# Substitutions in a nanobody against a MobA/VirD2-like nuclease domain

The target was a MobA/VirD2-like nuclease domain-containing protein from Pseudomonadota.

Target sequence: MILKGSQRGGAKQLARHLLNTAENEHVHVHELRGFMADDLEAAFQEAYAVSRGTRARQFLFSLSMNPPLQENVPTHTFEMAIEAVEQKLGLDGQPRAVVFHEKEGRRHAHVVWSRIDT

Starting nanobody, numbered sequentially along the chain: QVQLQESGGGLVQPGGSLRLSCAASGSTSNIYSMGWYRQAPGKQREQVATINNSGDIYYADSVKGRFTISRDNAKNTVYLQMNSLKPEDTAVYYCNALTRLTSRDYGQSWGQGTQVTVSS

This is the structural model for those sequences.
């Protein structure tokens, strides 16, 4: 599994990036933890609003999780990997979104954490 | 179900202009955004421009200042005005619609594509 992480600002831009992809047939927002909103863009806008009480401009951390093309990874395996990265980066307890991208029954994941302690 | 029909592709000289159209039909009330992707031979499909139902617009850096996306909500049609065309703009252009199925699930619909060729 290939993991790629980056720090992000720009709530609308990141939400658009996660929803609009060249290759995916279906996008499923699996989890919105620690947000009042029940919508991906609204959740990231919520994190932006919180960030305005701080000096942080790159208030989100984004992780992509890409298994090899021939593998179907069960949800539990993604969740275990997400928890491991979360602990290693010290992001446990932070608001997070988990989004699955699917094409031809194969999935990869994107996870976004708020970096802002409240 | 959303069906997409592109039109307006063709052959044009460098520096020329083309206007692409994409009409959506079917269950169009669920459309969250519409836009354009392109795929050149031997390349991956790339996003060109999008417009969502709130009017938020995105352009790829390679087309900013040259391409303009617009929408006619009454006809569920989006347009791509392509000015100052370059040979590297040569590709099949695909219309795309992002449909919001639930608060948590989004599906994509694609047109069949229209060829744009920029050559002397």
């Amino acid at each position: 599994m290939i993991l790629k992480g980056s720090q992000r600002g720009g709530a609308k831009q990141l939400a658009r990036h996660l929803l609009n992809t060249a290759e995916n047939e279906h996008v499923h927002v699996h989890e919105l933890r620690g947000f009042m909103a029940d919508d991906l863009e609204a959740a990231f806008q919520e994190a932006y609003a919180v960030s305005r009480g701080t000096r942080a401009r790159q208030f989100l951390f984004s992780l992509s999780m890409n298994p090899p093309l021939q593998e179907n990874v069960p949800t539990h395996t993604f969740e275990m990997a997400i928890e491991a990265v979360e602990q290693k980066l010290g992001l446990d307890g932070q608001p997070r979104a988990v989004v699955f991208h699917e094409k031809e029954g194969r999935r990869h994941a994107h996870v976004v954490w708020s970096r802002i302690d409240t | 179900q959303v069906q997409l029909q592109e039109s307006g592709g063709g052959l044009v000289q460098p520096g020329g202009s083309l206007r692409l159209s994409c009409a959506a039909s079917g269950s169009t009330s669920n459309i969250y955004s519409m836009g354009w992707y392109r795929q050149a031979p031997g390349k991956q499909r790339e996003q060109v421009a999008t417009i969502n139902n709130s009017g938020d617009i995105y352009y790829a850096d390679s087309v900013k200042g040259r391409f303009t996306i617009s929408r006619d909500n009454a006809k569920n049609t989006v347009y791509l005005q392509m000015n100052s065309l370059k040979p590297e703009d040569t590709a099949v252009y695909y219309c795309n619609a992002l449909t919001r199925l639930t608060s948590r699930d989004y599906g994509q619909s694609w047109g069949q594509g229209t060829q744009v060729t920029v050559s002397s």

Every structure and outcome here came from a computational prediction, not a laboratory measurement.

## 1. Positions 100 and 104

R to E at position 100 with R to P at position 104 was flagged as probably far looser than the starting design, the first incumbent. These CDR3 arginines had formed salt bridges with target D39 and D38, respectively, and R104 had shared a backbone hydrogen bond with target V29. The mutant could not be placed reliably. Charge repulsion and proline's missing backbone NH were both plausible causes.

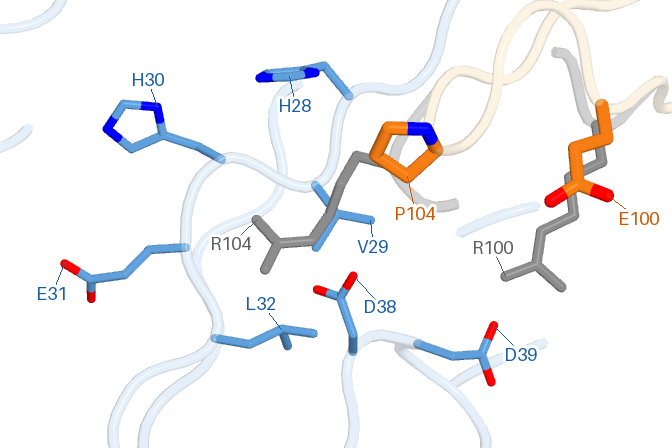
R to E at position 100 and R to P at position 104, overlaid on the incumbent's pose, with old side chains gray, new ones orange and target residues, including V29, D38 and D39, blue. Each close-up shows one of several predicted models, with close polar atoms joined by dashes; the text goes by what most predictions agree on, which may be fewer bonds.

## 2. Position 108

The prediction for Q to Y at position 108 was impaired binding. In CDR3, Q108 had hydrogen-bonded to the backbone of target T21 and N24, while its main chain paired with target E25. No dependable binding mode emerged, perhaps because the bulky ring fitted poorly beside that target loop.

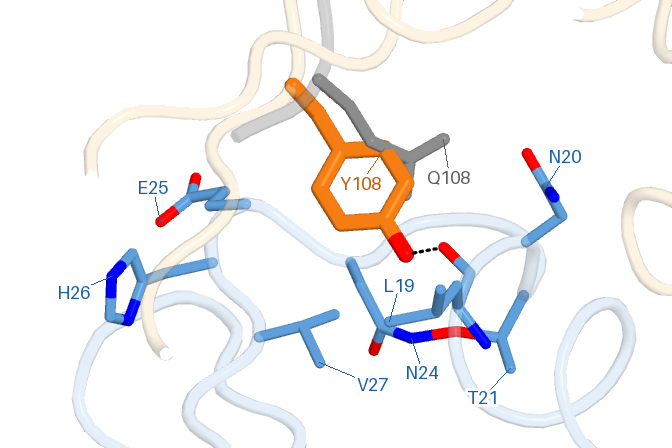
Q to Y at position 108, near target T21, N24 and E25.

## 3. Positions 103 and 106

Once S to D at position 103 and Y to N at position 106 were introduced, the modelled interaction weakened sharply. In CDR3, S103 had grazed target D38, while Y106 had rested against target L19 and paired backbones with target V27. The mutant's placement was uncertain. Either adding an acid beside D38 or uncovering hydrophobic L19 could have been responsible.

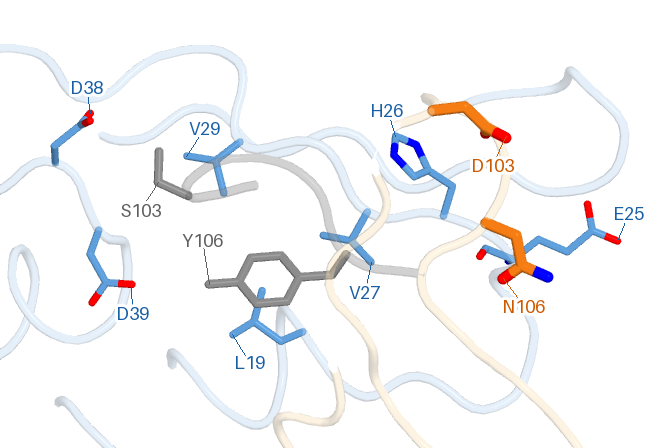
S to D at position 103 and Y to N at position 106, overlaid on the incumbent's pose near target L19, V27 and D38.

## 4. Positions 58 and 104

Y to S at position 58 with R to G at position 104 was predicted to be unfavorable for binding. In CDR2, serine still touched target R16. Glycine kept the backbone bond to target V29 but lost arginine's packing against target V29 and L32 and its salt bridge to target D38. That loss seemed the likelier cause, although contacts also shifted elsewhere.

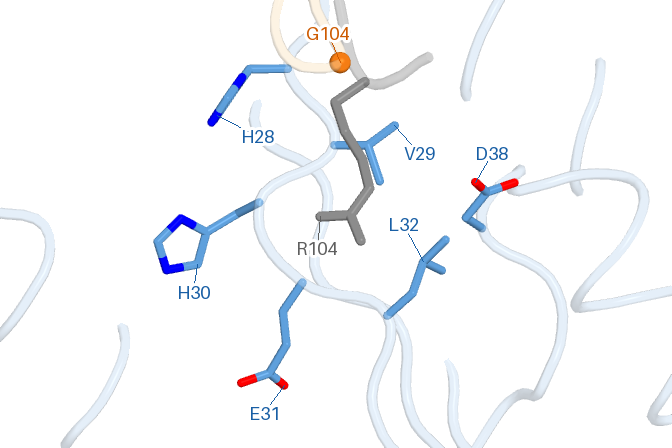
R to G at position 104, near target V29, L32 and D38.

## 5. Positions 107 and 108

The computed consequence of G to S at position 107 with Q to N at position 108 was roughly preserved binding. Like glycine, S107 in CDR3 only brushed the target. The shorter N108 lost the hydrogen bonds to target T21 and N24 but still paired backbones with target E25, suggesting that the lost bonds were dispensable in this combination. The incumbent stayed.

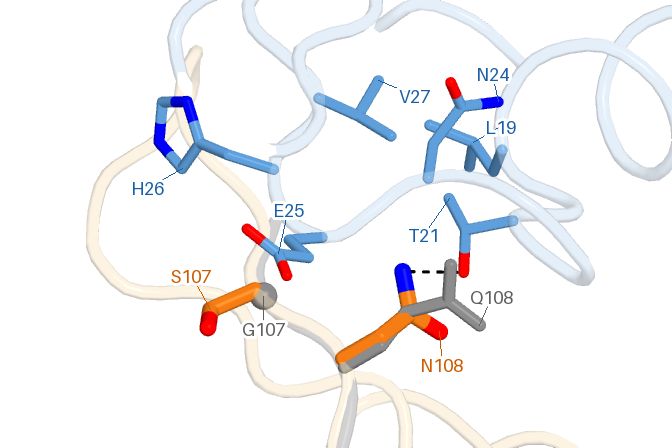
G to S at position 107 and Q to N at position 108, near target N24, E25 and H26.

## 6. Positions 104 and 106

R to D at position 104 with Y to F at position 106 was flagged as probably much looser than the incumbent. The mutant had no trustworthy docking arrangement. Phenylalanine retained a ring that could cover target L19, so suspicion fell on the charge reversal beside target D38, though neither substitution was isolated.

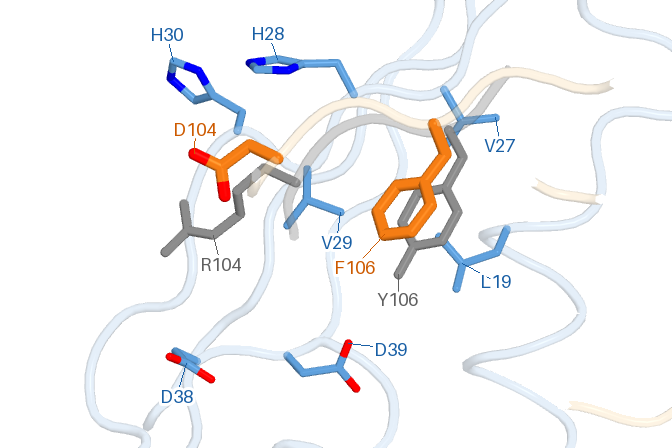
R to D at position 104 and Y to F at position 106, near target L19, V29 and D38.

## 7. Positions 100 and 108

Modelling R to N at position 100 with Q to L at position 108 indicated impaired binding. N100 lost the salt bridge to target D39. L108 kept its backbone pairing but traded side-chain hydrogen bonds for packing against polar target N20, N24 and E25. New hydrogen bonds from binder Y37 and N96 to target N20 apparently did not compensate.

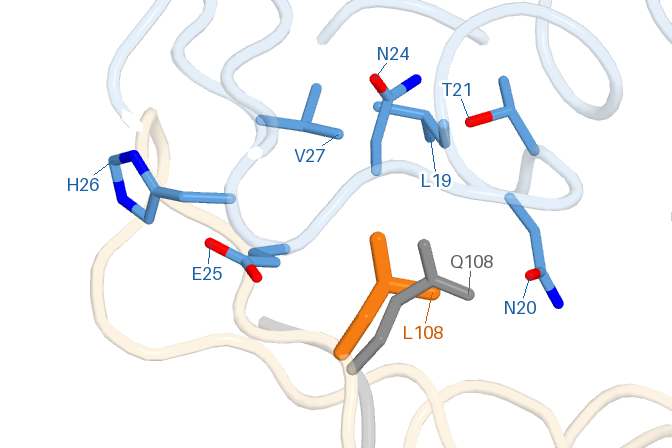
Q to L at position 108, near target N20, N24 and E25.

## 8. Position 54

Once S to N at position 54 was introduced, the predicted interaction persisted essentially unaltered. Neither residue at this CDR2 position made lasting contact with the target, and the substitution was not kept.

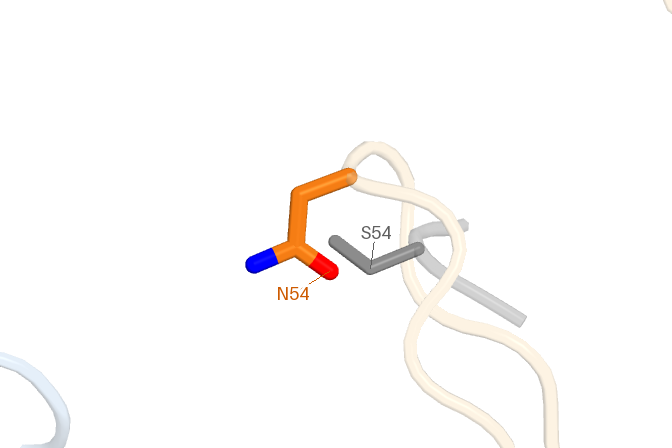
S to N at position 54, with no target residue close enough to draw.

## 9. Position 107

G to T at position 107 was computed to be favorable for binding, and the mutant became the incumbent. Glycine had only skimmed target E25, whereas threonine hydrogen-bonded to its backbone. Threonine's branched side chain, unlike the serine tried earlier, may also have favored an extended CDR3 along the target strand.

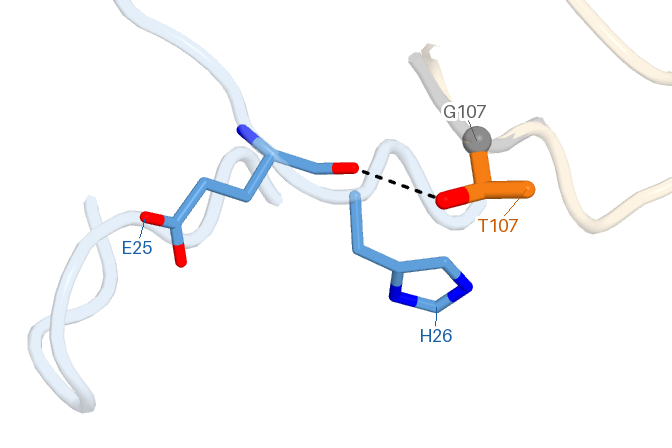
G to T at position 107, near target E25 and H26.

## 10. Position 106

The expected consequence of Y to M at position 106 was greatly weakened binding. Tyrosine had covered target L19 and paired backbones with target V27; with methionine, the complex was poorly defined. This single substitution suggested that a flexible hydrophobic chain could not replace the broad, rigid ring.

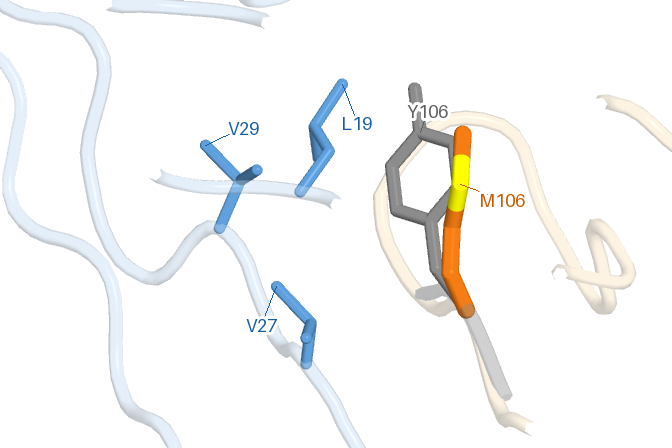
Y to M at position 106, near target L19, V27 and V29.

## 11. Position 32

Y to L at position 32 was flagged as probably far looser than the incumbent. In CDR1, Y32 had leaned on target L19 and hydrogen-bonded to target E41. Leucine did neither, presumably lacking the reach as well as the hydroxyl. Binder S33 and R45 also lost their contacts with target N20 and A22, respectively.

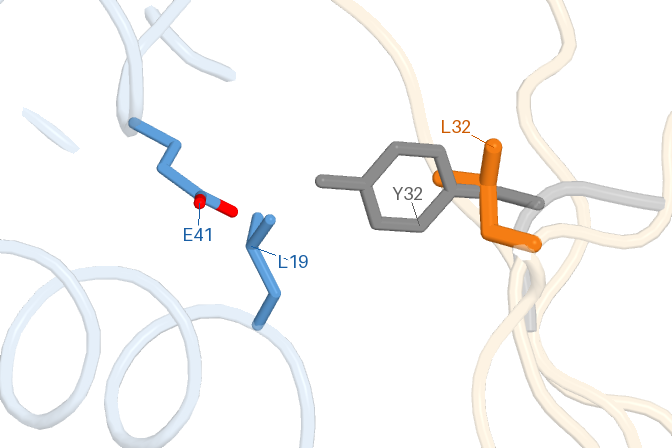
Y to L at position 32, near target L19 and E41.

## 12. Positions 56 and 58

The prediction for D to H at position 56 with Y to F at position 58 was impaired binding. In CDR2, H56 replaced a like-charge encounter with target E41 by a hydrogen bond, but gave up the salt bridge to target K12. Binder R104 also lost its bridge to target D38. F58 still lay against target R16, so the lost ion pairs seemed the likelier explanation.

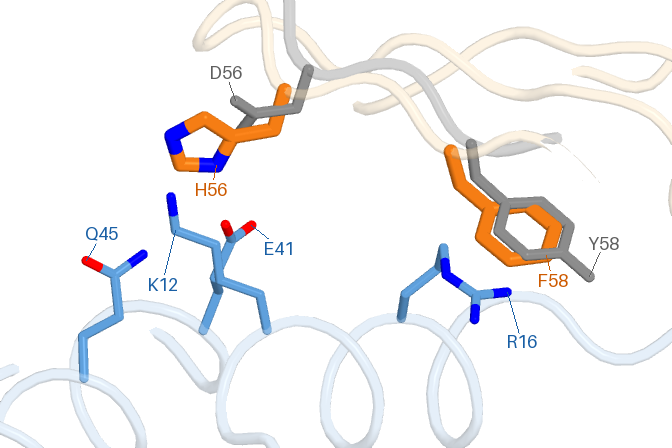
D to H at position 56 and Y to F at position 58, near target K12, R16 and E41.

## 13. Position 98

Once L to T at position 98 was introduced, the modelled interaction weakened. This CDR3 residue exchanged packing against target L19 for a hydrogen bond to target N20. Target R16 also left binder Y58 for a salt bridge with binder D56. The new polar contacts appeared to be worth less than the lost packing.

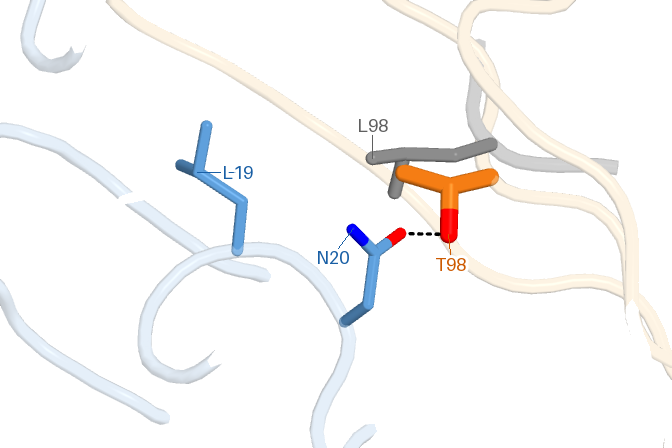
L to T at position 98, near target L19 and N20.

## 14. Position 58

Y to F at position 58 alone was predicted to be about neutral for binding and was not kept. Either ring sat against target R16, so the hydroxyl seemed unnecessary. This pointed to histidine at position 56 as the liability in mutant 12.

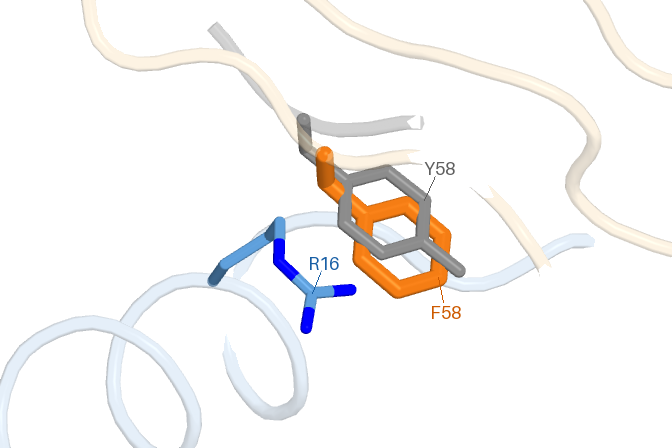
Y to F at position 58, beside target R16.

## 15. Position 107

The computed consequence of T to P at position 107 was severely weakened binding. Proline lost the hydrogen bond to target E25 and only grazed target H26. Binder Q108 rearranged its hydrogen bonds and lost its own backbone pairing with E25, suggesting that proline had distorted this stretch of CDR3.

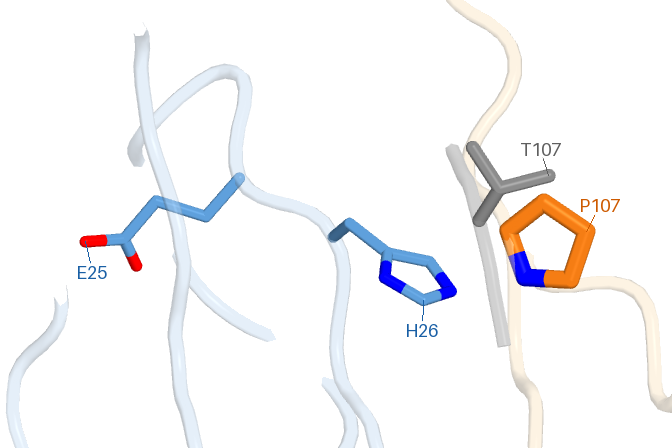
T to P at position 107, near target E25 and H26.

## 16. Positions 52 and 103

Modelling N to W at position 52 with S to K at position 103 indicated improved binding, and both were carried forward. In CDR2, N52 had scarcely reached target E41, whereas W52 lay against target R16. K103 replaced serine's hydrogen bonds to target D38 with a salt bridge and also touched target D39. Binder D56 gained a bridge to R16 and no longer crowded E41. Both a ring against arginine and a cation beside acids made chemical sense, but their contributions could not be separated.

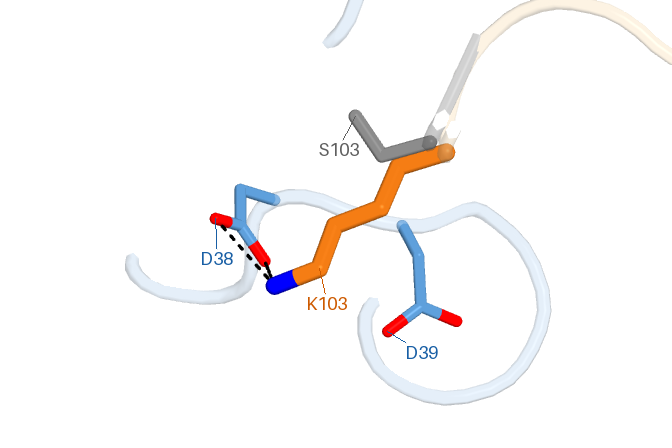
S to K at position 103, near target D38 and D39.

## 17. Position 99

T to L at position 99 was flagged as probably tighter than the incumbent and was kept. Neither residue at this CDR3 position consistently touched the target, so direct contacts did not explain the gain. Neighboring binder L98 added packing against target N20, hinting at an effect on loop shape.

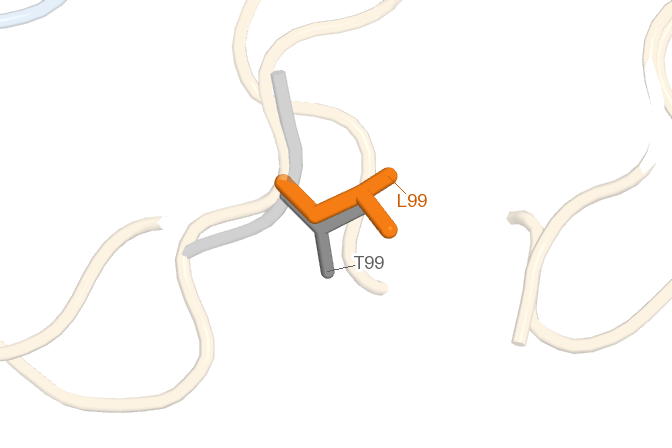
T to L at position 99, with no target residue close enough to draw.

## The best design and what the target favored

The best design carried N to W at position 52, T to L at position 99, S to K at position 103 and G to T at position 107. It was predicted to bind far better than the start, with a confidently modelled interface.

Final sequence: QVQLQESGGGLVQPGGSLRLSCAASGSTSNIYSMGWYRQAPGKQREQVATIWNSGDIYYADSVKGRFTISRDNAKNTVYLQMNSLKPEDTAVYYCNALLRLTKRDYTQSWGQGTQVTVSS

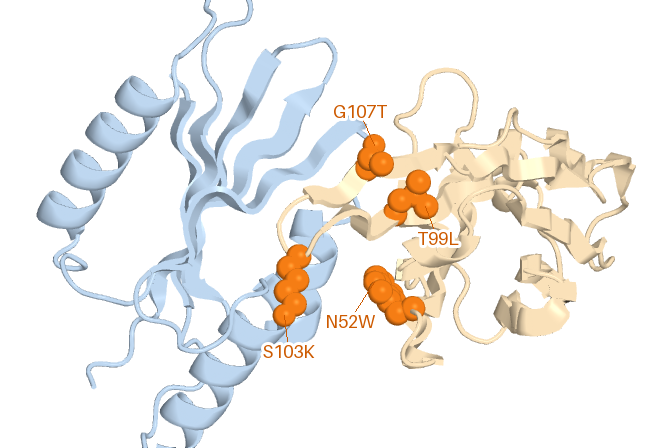
The final complex, with the target pale blue, the binder pale orange and side chains that differ from the start as orange spheres.

The predictions favored a CDR3 running along the target's strand, with binder positions 104, 106 and 108 pairing backbones with target V29, V27 and E25. Threonine suited position 107, and an amide side chain suited 108. Target L19 was best covered by binder Y106 and L98, while binder Y32 reached target E41. Binder D105 bonded to target H28, and framework Y37, R45 and W110 surrounded target A22, though these four were never varied.

Complementary charge was also favored: basic residues at binder positions 100, 103 and 104 near target D38 and D39, and aspartate at 56, with an aromatic ring at 52, facing the target helix bearing K12 and R16. These preferences rested on paired substitutions and were less certain.

The predictions argued against proline in the strand-pairing segment, acids near target D38 and D39, tyrosine at binder position 108, a small polar residue at 98, and giving up the aromatic rings at 32 and 106.